Substitutions in a nanobody against a Flavobacteriaceae iron-sulfur subunit

The target was the iron-sulfur subunit of ubiquinol-cytochrome c reductase from Flavobacteriaceae, or possibly one domain of it. The site spanned strands and loops in which hydrophobic side chains lay among many acidic ones. All structures and outcomes described here were predicted by computation, and none was measured.

Target sequence: MLRVSKGEFQQVKGEKQIERDFVVIQSHSMRYPIGIFKTQNSDYLASLMQCTHRGCELNIGGGIFNCPCHGSEFDPSGRVLEGLAEENLKSFEITADNENIYVHVS

Starting nanobody (VHH): EVQLQESGGGLVQAGGSLRLSCAASGSSSSISDGGWYRQAPGKQREVVAVITPNGSTIYVDSVKGRFTISRDNAKNTVYLQMNSLKPEDTAVYYCNVAFEDEKPGGEWGKGTLVTVSS

Folding the sequences together gives this model.
Amino acid sequence: MLRVSKGEFQQVKGEKQIERDFVVIQSHSMRYPIGIFKTQNSDYLASLMQCTHRGCELNIGGGIFNCPCHGSEFDPSGRVLEGLAEENLKSFEITADNENIYVHVS
Amino acid sequence: EVQLQESGGGLVQAGGSLRLSCAASGSSSSISDGGWYRQAPGKQREVVAVITPNGSTIYVDSVKGRFTISRDNAKNTVYLQMNSLKPEDTAVYYCNVAFEDEKPGGEWGKGTLVTVSS
């Protein structure tokens, strides 16, 4: 279980502190990063950043998971939008308390 | 054959409102997920709003508090209510929807232009 501070969603831009839409976390115990999007209802969506076509590591641009290898795209929930992938990203259950979220990786 | 009909775009002054609609026909299943995306000239397409099967919503930071995504399963339609529009919102808006009981991979609309004048 990976612990992530809710403060990871805070960003300083100029003299303001603003809330980020997503974070990317990397654990020593995992080969691929996890992308986590915050929903409007204070829930979270966690997806493994491993493309389901051939296993390339994804990146996030424009709030979309992008595969650099063959152009697959996935939405913030990990759903396939476009490309050669035919399966959604692996998702993880999330629990939370007042200060942290917990990603259940197994 | 599934068809998506996008509507509601147009020219509006800053501070104005528009409501985009993405109506799906030709599917025997209800919409499970829906999303609105936008692309301004010379820029990468970006997410605007997503609604998940359980009704959770995600918005890009720049539209929070101004835009609302919703879904009407009886009409197989996803909406985007856009309030307090800014010139920075000028873009072609695309919908992408997925259906219950179908394989992953959504359907893209053809896009509708939103122009916000200052």

Numbering is sequential along each chain and follows no antibody scheme. The starting binder used much of its framework: Y37 and W108 rested on target L81, R45 formed salt bridges with target E73 and E82, and V47 shared a backbone hydrogen bond with target G62. Each step modified the best design so far, the incumbent, and was compared with it.

The first step, Y59L, replaced a CDR2 tyrosine that lay against target Q40. Predicted affinity was essentially unchanged, and the starting design stayed. Leucine also reached Q40, suggesting that this contact did not require an aromatic ring.

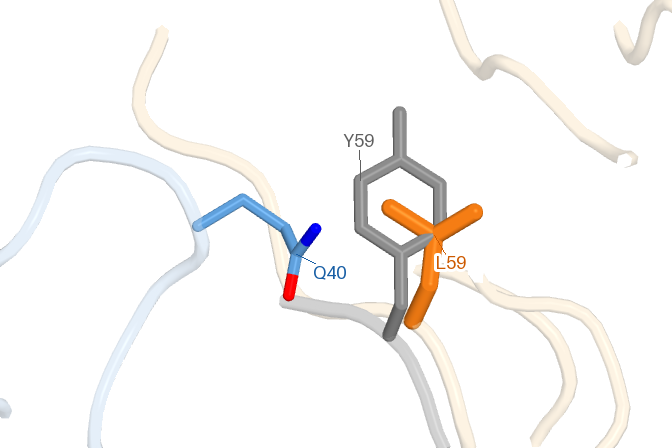
Y59L beside target Q40, with the old side chain in gray, the new one in orange and the target in blue. These views use one predicted model apiece and draw its polar contacts as dashes; the discussion ignores those that don't recur across predictions.

T57I altered a CDR2 residue whose backbone was hydrogen-bonded to that of target Q40. The variant ranked higher and became the incumbent. The backbone bond persisted, while binder S56 loosened its contact with target T39. These contacts did not explain the gain.

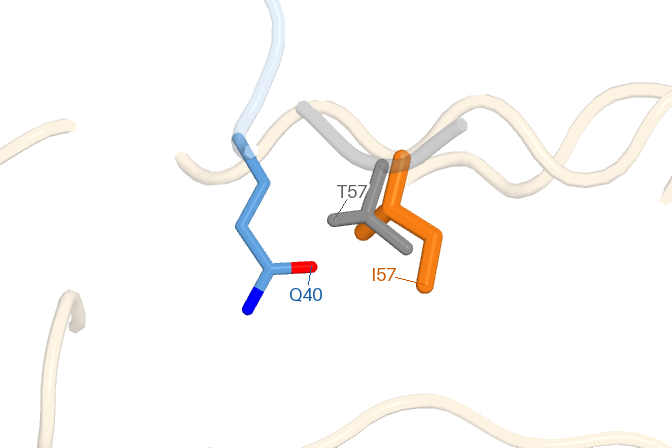
T57I and target Q40.

In CDR3, P104T/G105L replaced a proline resting on target N88 and a glycine that grazed target V80. Predicted affinity fell sharply, and the pair was discarded. The binder could no longer be placed reliably on the target. Proline restricts a backbone and glycine frees it, so the loop may have changed shape, but neither substitution could be blamed individually.

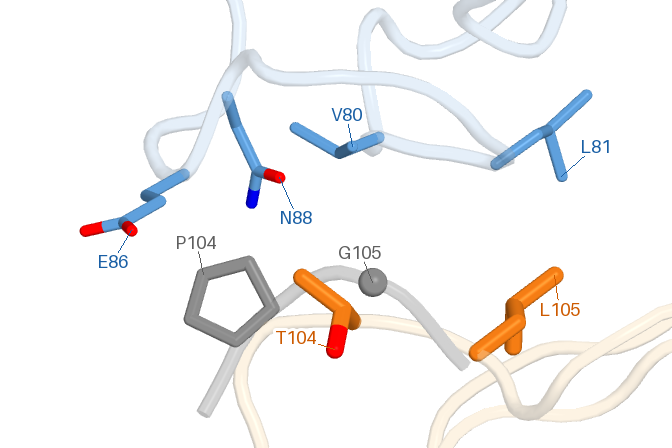
P104T/G105L with target V80, L81, E86 and N88.

D33Y exchanged the CDR1 aspartate that formed a salt bridge with target R79. It was computed to be unfavorable and was dropped. The tyrosine lay against target D75 and R79 and hydrogen-bonded to D75. Binder P104 gained a backbone hydrogen bond to R79 but left target N88, and binder A98 lost contact with R79. The new interactions apparently did not repay the loss of charge pairing and packing.

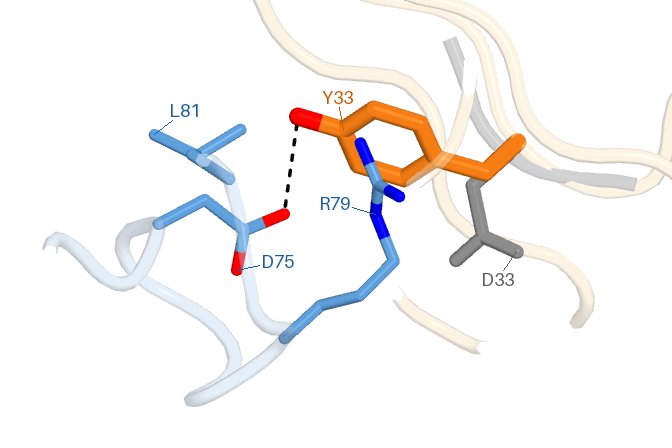
D33Y near target D75, R79 and L81.

G106E added a side chain to a CDR3 glycine that only brushed target R79 and V80. The variant ranked far lower and was rejected. No dependable binding geometry emerged. The position may have lacked room for a side chain or needed glycine's backbone freedom.

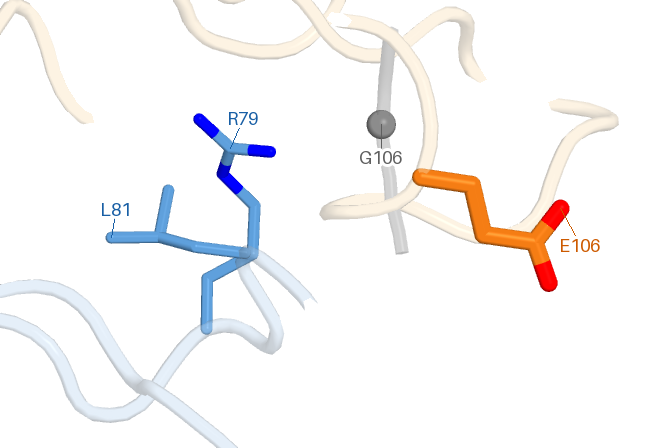
G106E laid onto the earlier design's pose, with target R79 and L81.

I58Y changed a CDR2 isoleucine seated against target T39, L45 and P76. Predicted affinity rose, and the substitution joined T57I in the incumbent. The tyrosine kept contact with P76, reached target F37 and D21, and hydrogen-bonded to D21, while binder T52 took up contact with L45. A ring tipped with a hydroxyl plausibly suited this hydrophobic patch with an acidic edge.

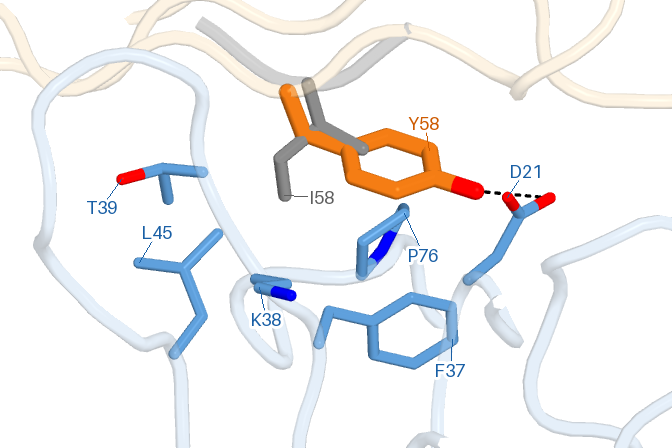
I58Y among target D21, F37, T39, L45 and P76.

The next step, T52I/G105K, changed a CDR2 threonine touching target L45 and the CDR3 glycine that skimmed target R79 and V80. The pair was computed to be favorable, and both were carried forward. I52 made only glancing contact with target L45 and S77. K105 lay along target V80 and E82, hydrogen-bonded to the backbone of G83 and A85, and formed a salt bridge with E86. A backbone hydrogen bond to target R79 passed from binder N96 to P104, which lost contact with target E87. Lysine's positive tip suits a loop offering carbonyls and carboxylates, making it the likelier contributor, although the step did not separate the two substitutions.

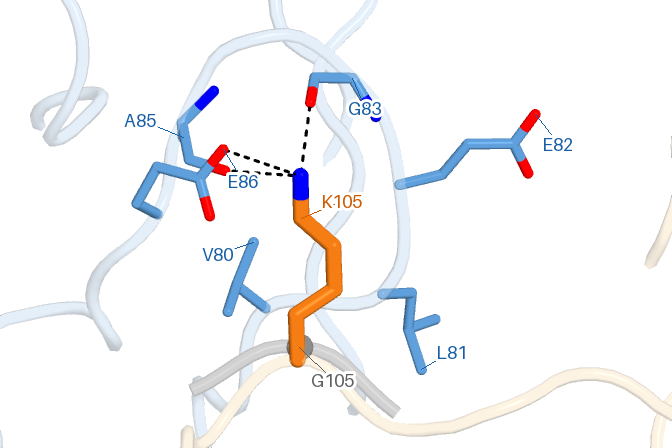
G105K with target V80, E82, G83, A85 and E86.

G106R placed arginine at the neighboring glycine, still in faint contact with target R79 and V80. Predicted affinity fell steeply, so glycine was retained. The arginine scarcely reached target L81 and E82. Binder D33 lost its salt bridge to R79, P104 its hydrogen bond to R79, and K105 its packing against V80. Since both charges had fared badly here, size or backbone geometry seemed the more probable cause.

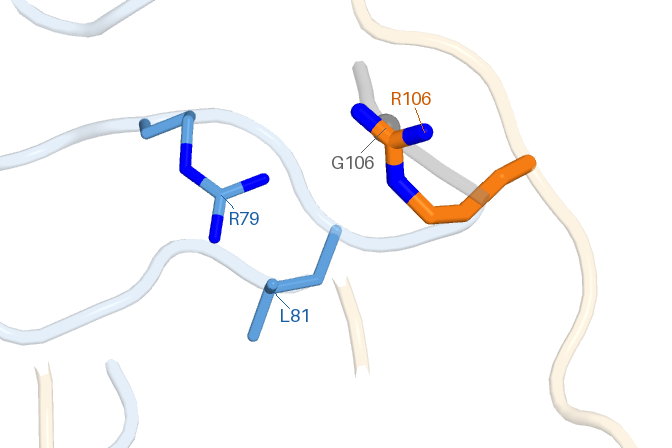
G106R with target R79 and L81, the old binder laid onto the new pose.

D33Y/Y58I replaced both the aspartate paired with target R79 and the tyrosine contacting target D21, F37 and P76. This design ranked lower and was set aside. Y33 again met target D75 and R79, with a hydrogen bond to D75. I58 returned to target T39, L45 and P76, and binder I52 settled against L45. Each substitution removed a polar interaction, so this step alone could not apportion the loss.

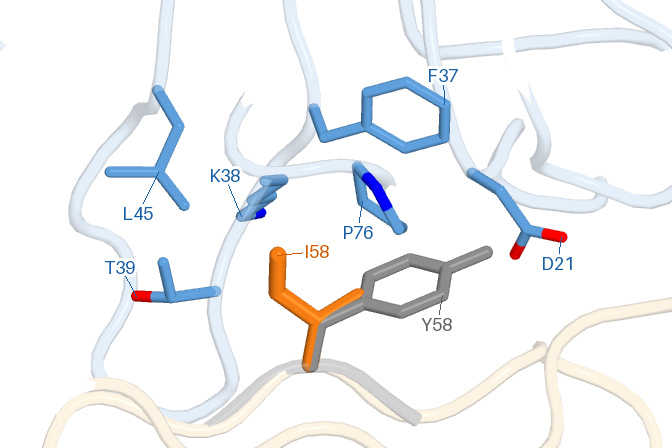
Y58I with target D21, F37, T39, L45 and P76.

S32A/G106R combined a change at a CDR1 serine that had no persistent target contact with one at the glycine bordering target R79 and V80. It was computed to be strongly unfavorable, and the incumbent stood. A32 remained uninvolved, while R106 rested on V80, which binder K105 no longer did. The salt bridge from binder R45 to target E73 and the bond from binder P104 to R79 also disappeared. G106R alone had been similarly costly, so it probably sufficed to explain the result.

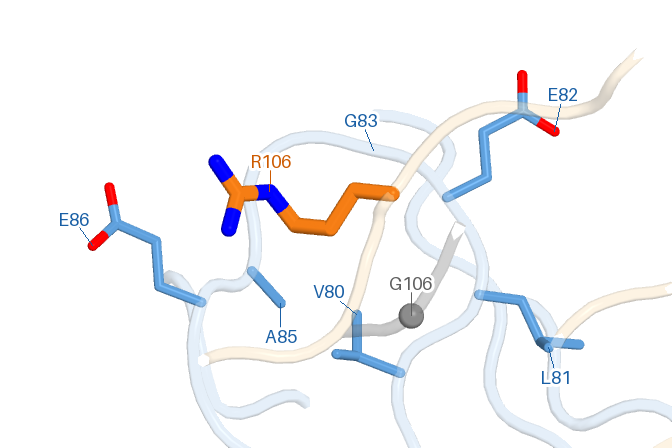
G106R beside target V80, L81, E82 and E86, the old binder laid onto the new pose.

D33Y/G106R altered two binder residues near target R79, the salt-bridging aspartate and the lightly touching glycine. The combination ranked far lower and was not kept. Y33 lay against R79, and R106 hydrogen-bonded to the backbone of target G83 and A85. However, binder Y37, V50 and N96 lost their packing against target I64, P76 and L81, respectively. The new bonds seemed to come at the expense of the wider fit.

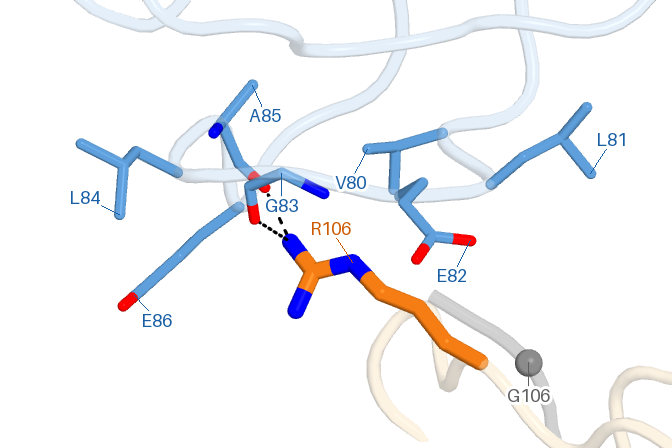
G106R and the target loop from V80 to E86.

D33Y was then made alone in the current incumbent, where the aspartate still paired with target R79. Predicted affinity fell, and D33 stayed. The tyrosine touched R79 without a complementary charge, and binder P104 lost its backbone bond to that residue. Aspartate had now outranked tyrosine in two backgrounds, perhaps through its charge, its smaller size or both.

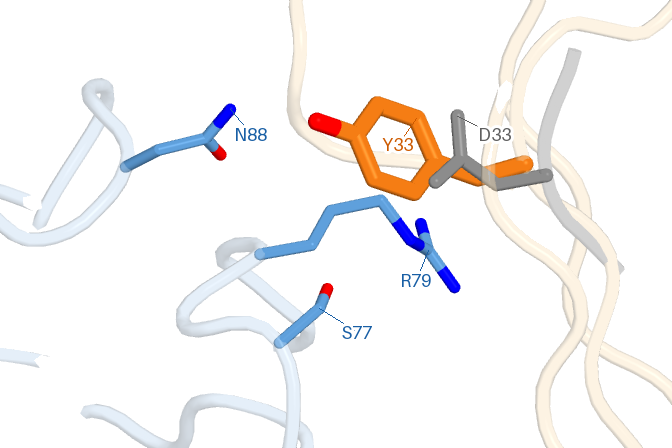
D33Y with target S77, R79 and N88.

P53E changed a CDR2 proline that made no lasting contact with the target. The ranking hardly moved, and the incumbent was retained. The glutamate likewise found no partner. Binder I52 gained packing against target L45 and S77, whereas binder V50 left target P76 and D33 lost its salt bridge to target R79. These shifts may have offset one another, and they suggested that the bridge was not indispensable.

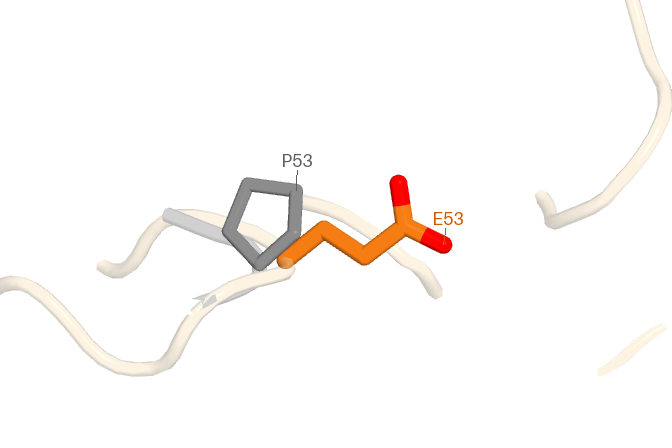
P53E, with no target residue close enough to be drawn.

K105W replaced the CDR3 lysine that engaged target V80, E82, G83, A85 and E86. The substitution was computed to be unfavorable and was discarded. Tryptophan merely grazed target R79 and V80, and the bond from binder P104 to R79 was lost. A bulky neutral ring apparently could not stand in for a flexible, positive side chain at this acidic loop.

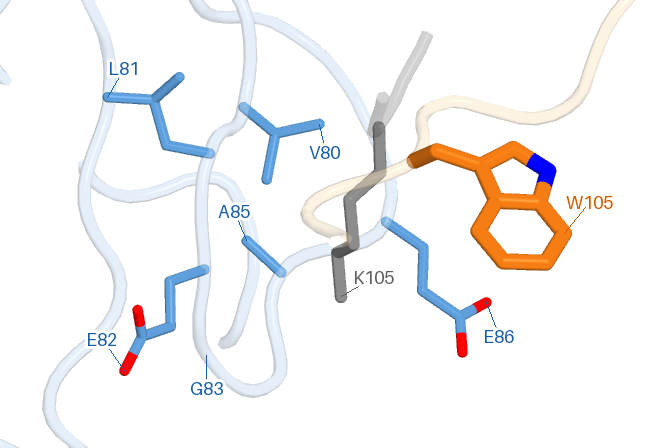
K105W with target V80, E82, G83, A85 and E86.

S56R lengthened a CDR2 serine at the fringe of target T39 and D43. Predicted affinity stayed about level, so the substitution was not adopted. The arginine formed a salt bridge with D43 and a hydrogen bond to the backbone of target Y44. The cost of desolvating and ordering a long side chain may have cancelled their benefit.

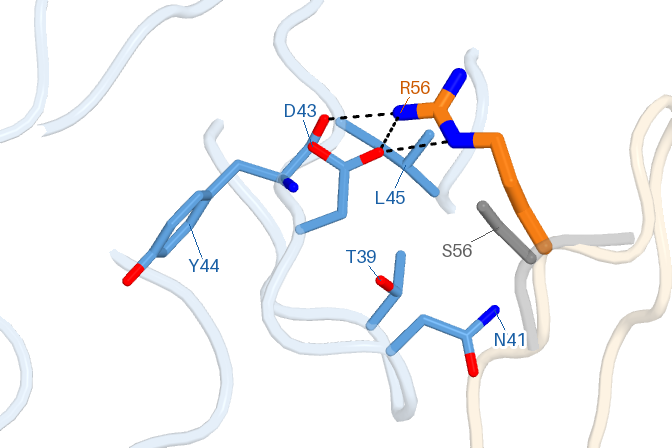
S56R near target T39, D43 and Y44.

Y58I, made alone, reverted the tyrosine that contacted target D21, F37 and P76. The variant ranked about the same, and Y58 remained. Isoleucine regained target T39, L45 and P76, and binder I52 also packed against L45. Tyrosine's earlier advantage therefore seemed to depend on background, with I52 possibly compensating for its removal. The result also pointed to D33Y as the main liability in D33Y/Y58I.

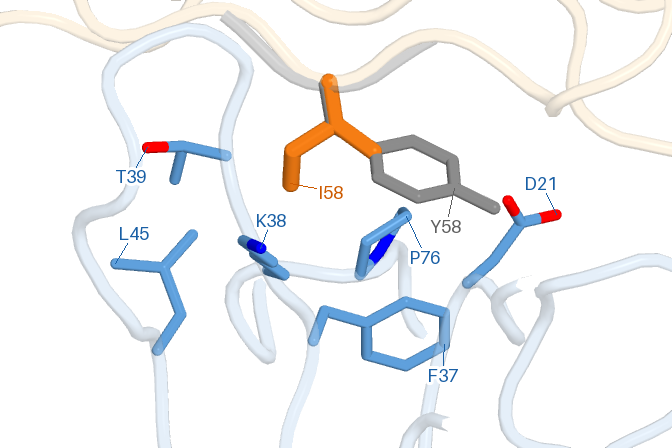
Y58I among target D21, F37, K38, T39, L45 and P76.

The best design overall carried T52I/T57I/I58Y/G105K. It ranked far higher than the starting nanobody, and its interface was predicted with confidence.

Final sequence: EVQLQESGGGLVQAGGSLRLSCAASGSSSSISDGGWYRQAPGKQREVVAVIIPNGSIYYVDSVKGRFTISRDNAKNTVYLQMNSLKPEDTAVYYCNVAFEDEKPKGEWGKGTLVTVSS

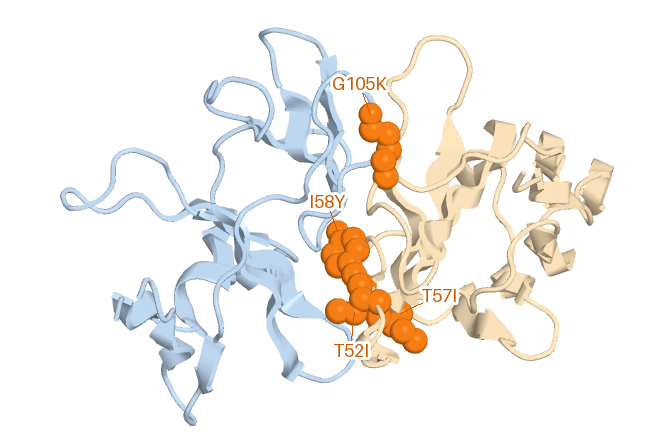
The final complex, with the target in pale blue, the binder in pale orange and the side chains that differ from the start as orange spheres.

Taken together, the predictions favored a CDR3 with lysine at position 105, reaching target E86 and the nearby backbone, and glycine at 106. In CDR1 they favored a small acidic residue at 33, opposite target R79. In CDR2 they preferred isoleucine to threonine at 57, whose backbone bonded to target Q40, and accepted tyrosine or isoleucine at 58 over target P76 once T52I/G105K was present. The framework supplied aromatic Y37 and W108 against target L81, positive R45 against target E73 and E82, and the V47 backbone against target G62, although these positions were never varied. The predictions weighed most heavily against glutamate or arginine at binder position 106 and the P104T/G105L pair, and less heavily against tyrosine at 33 or tryptophan at 105. The substitutions tried at 53, 56 and 59 left predicted affinity about the same, even where they added a salt bridge.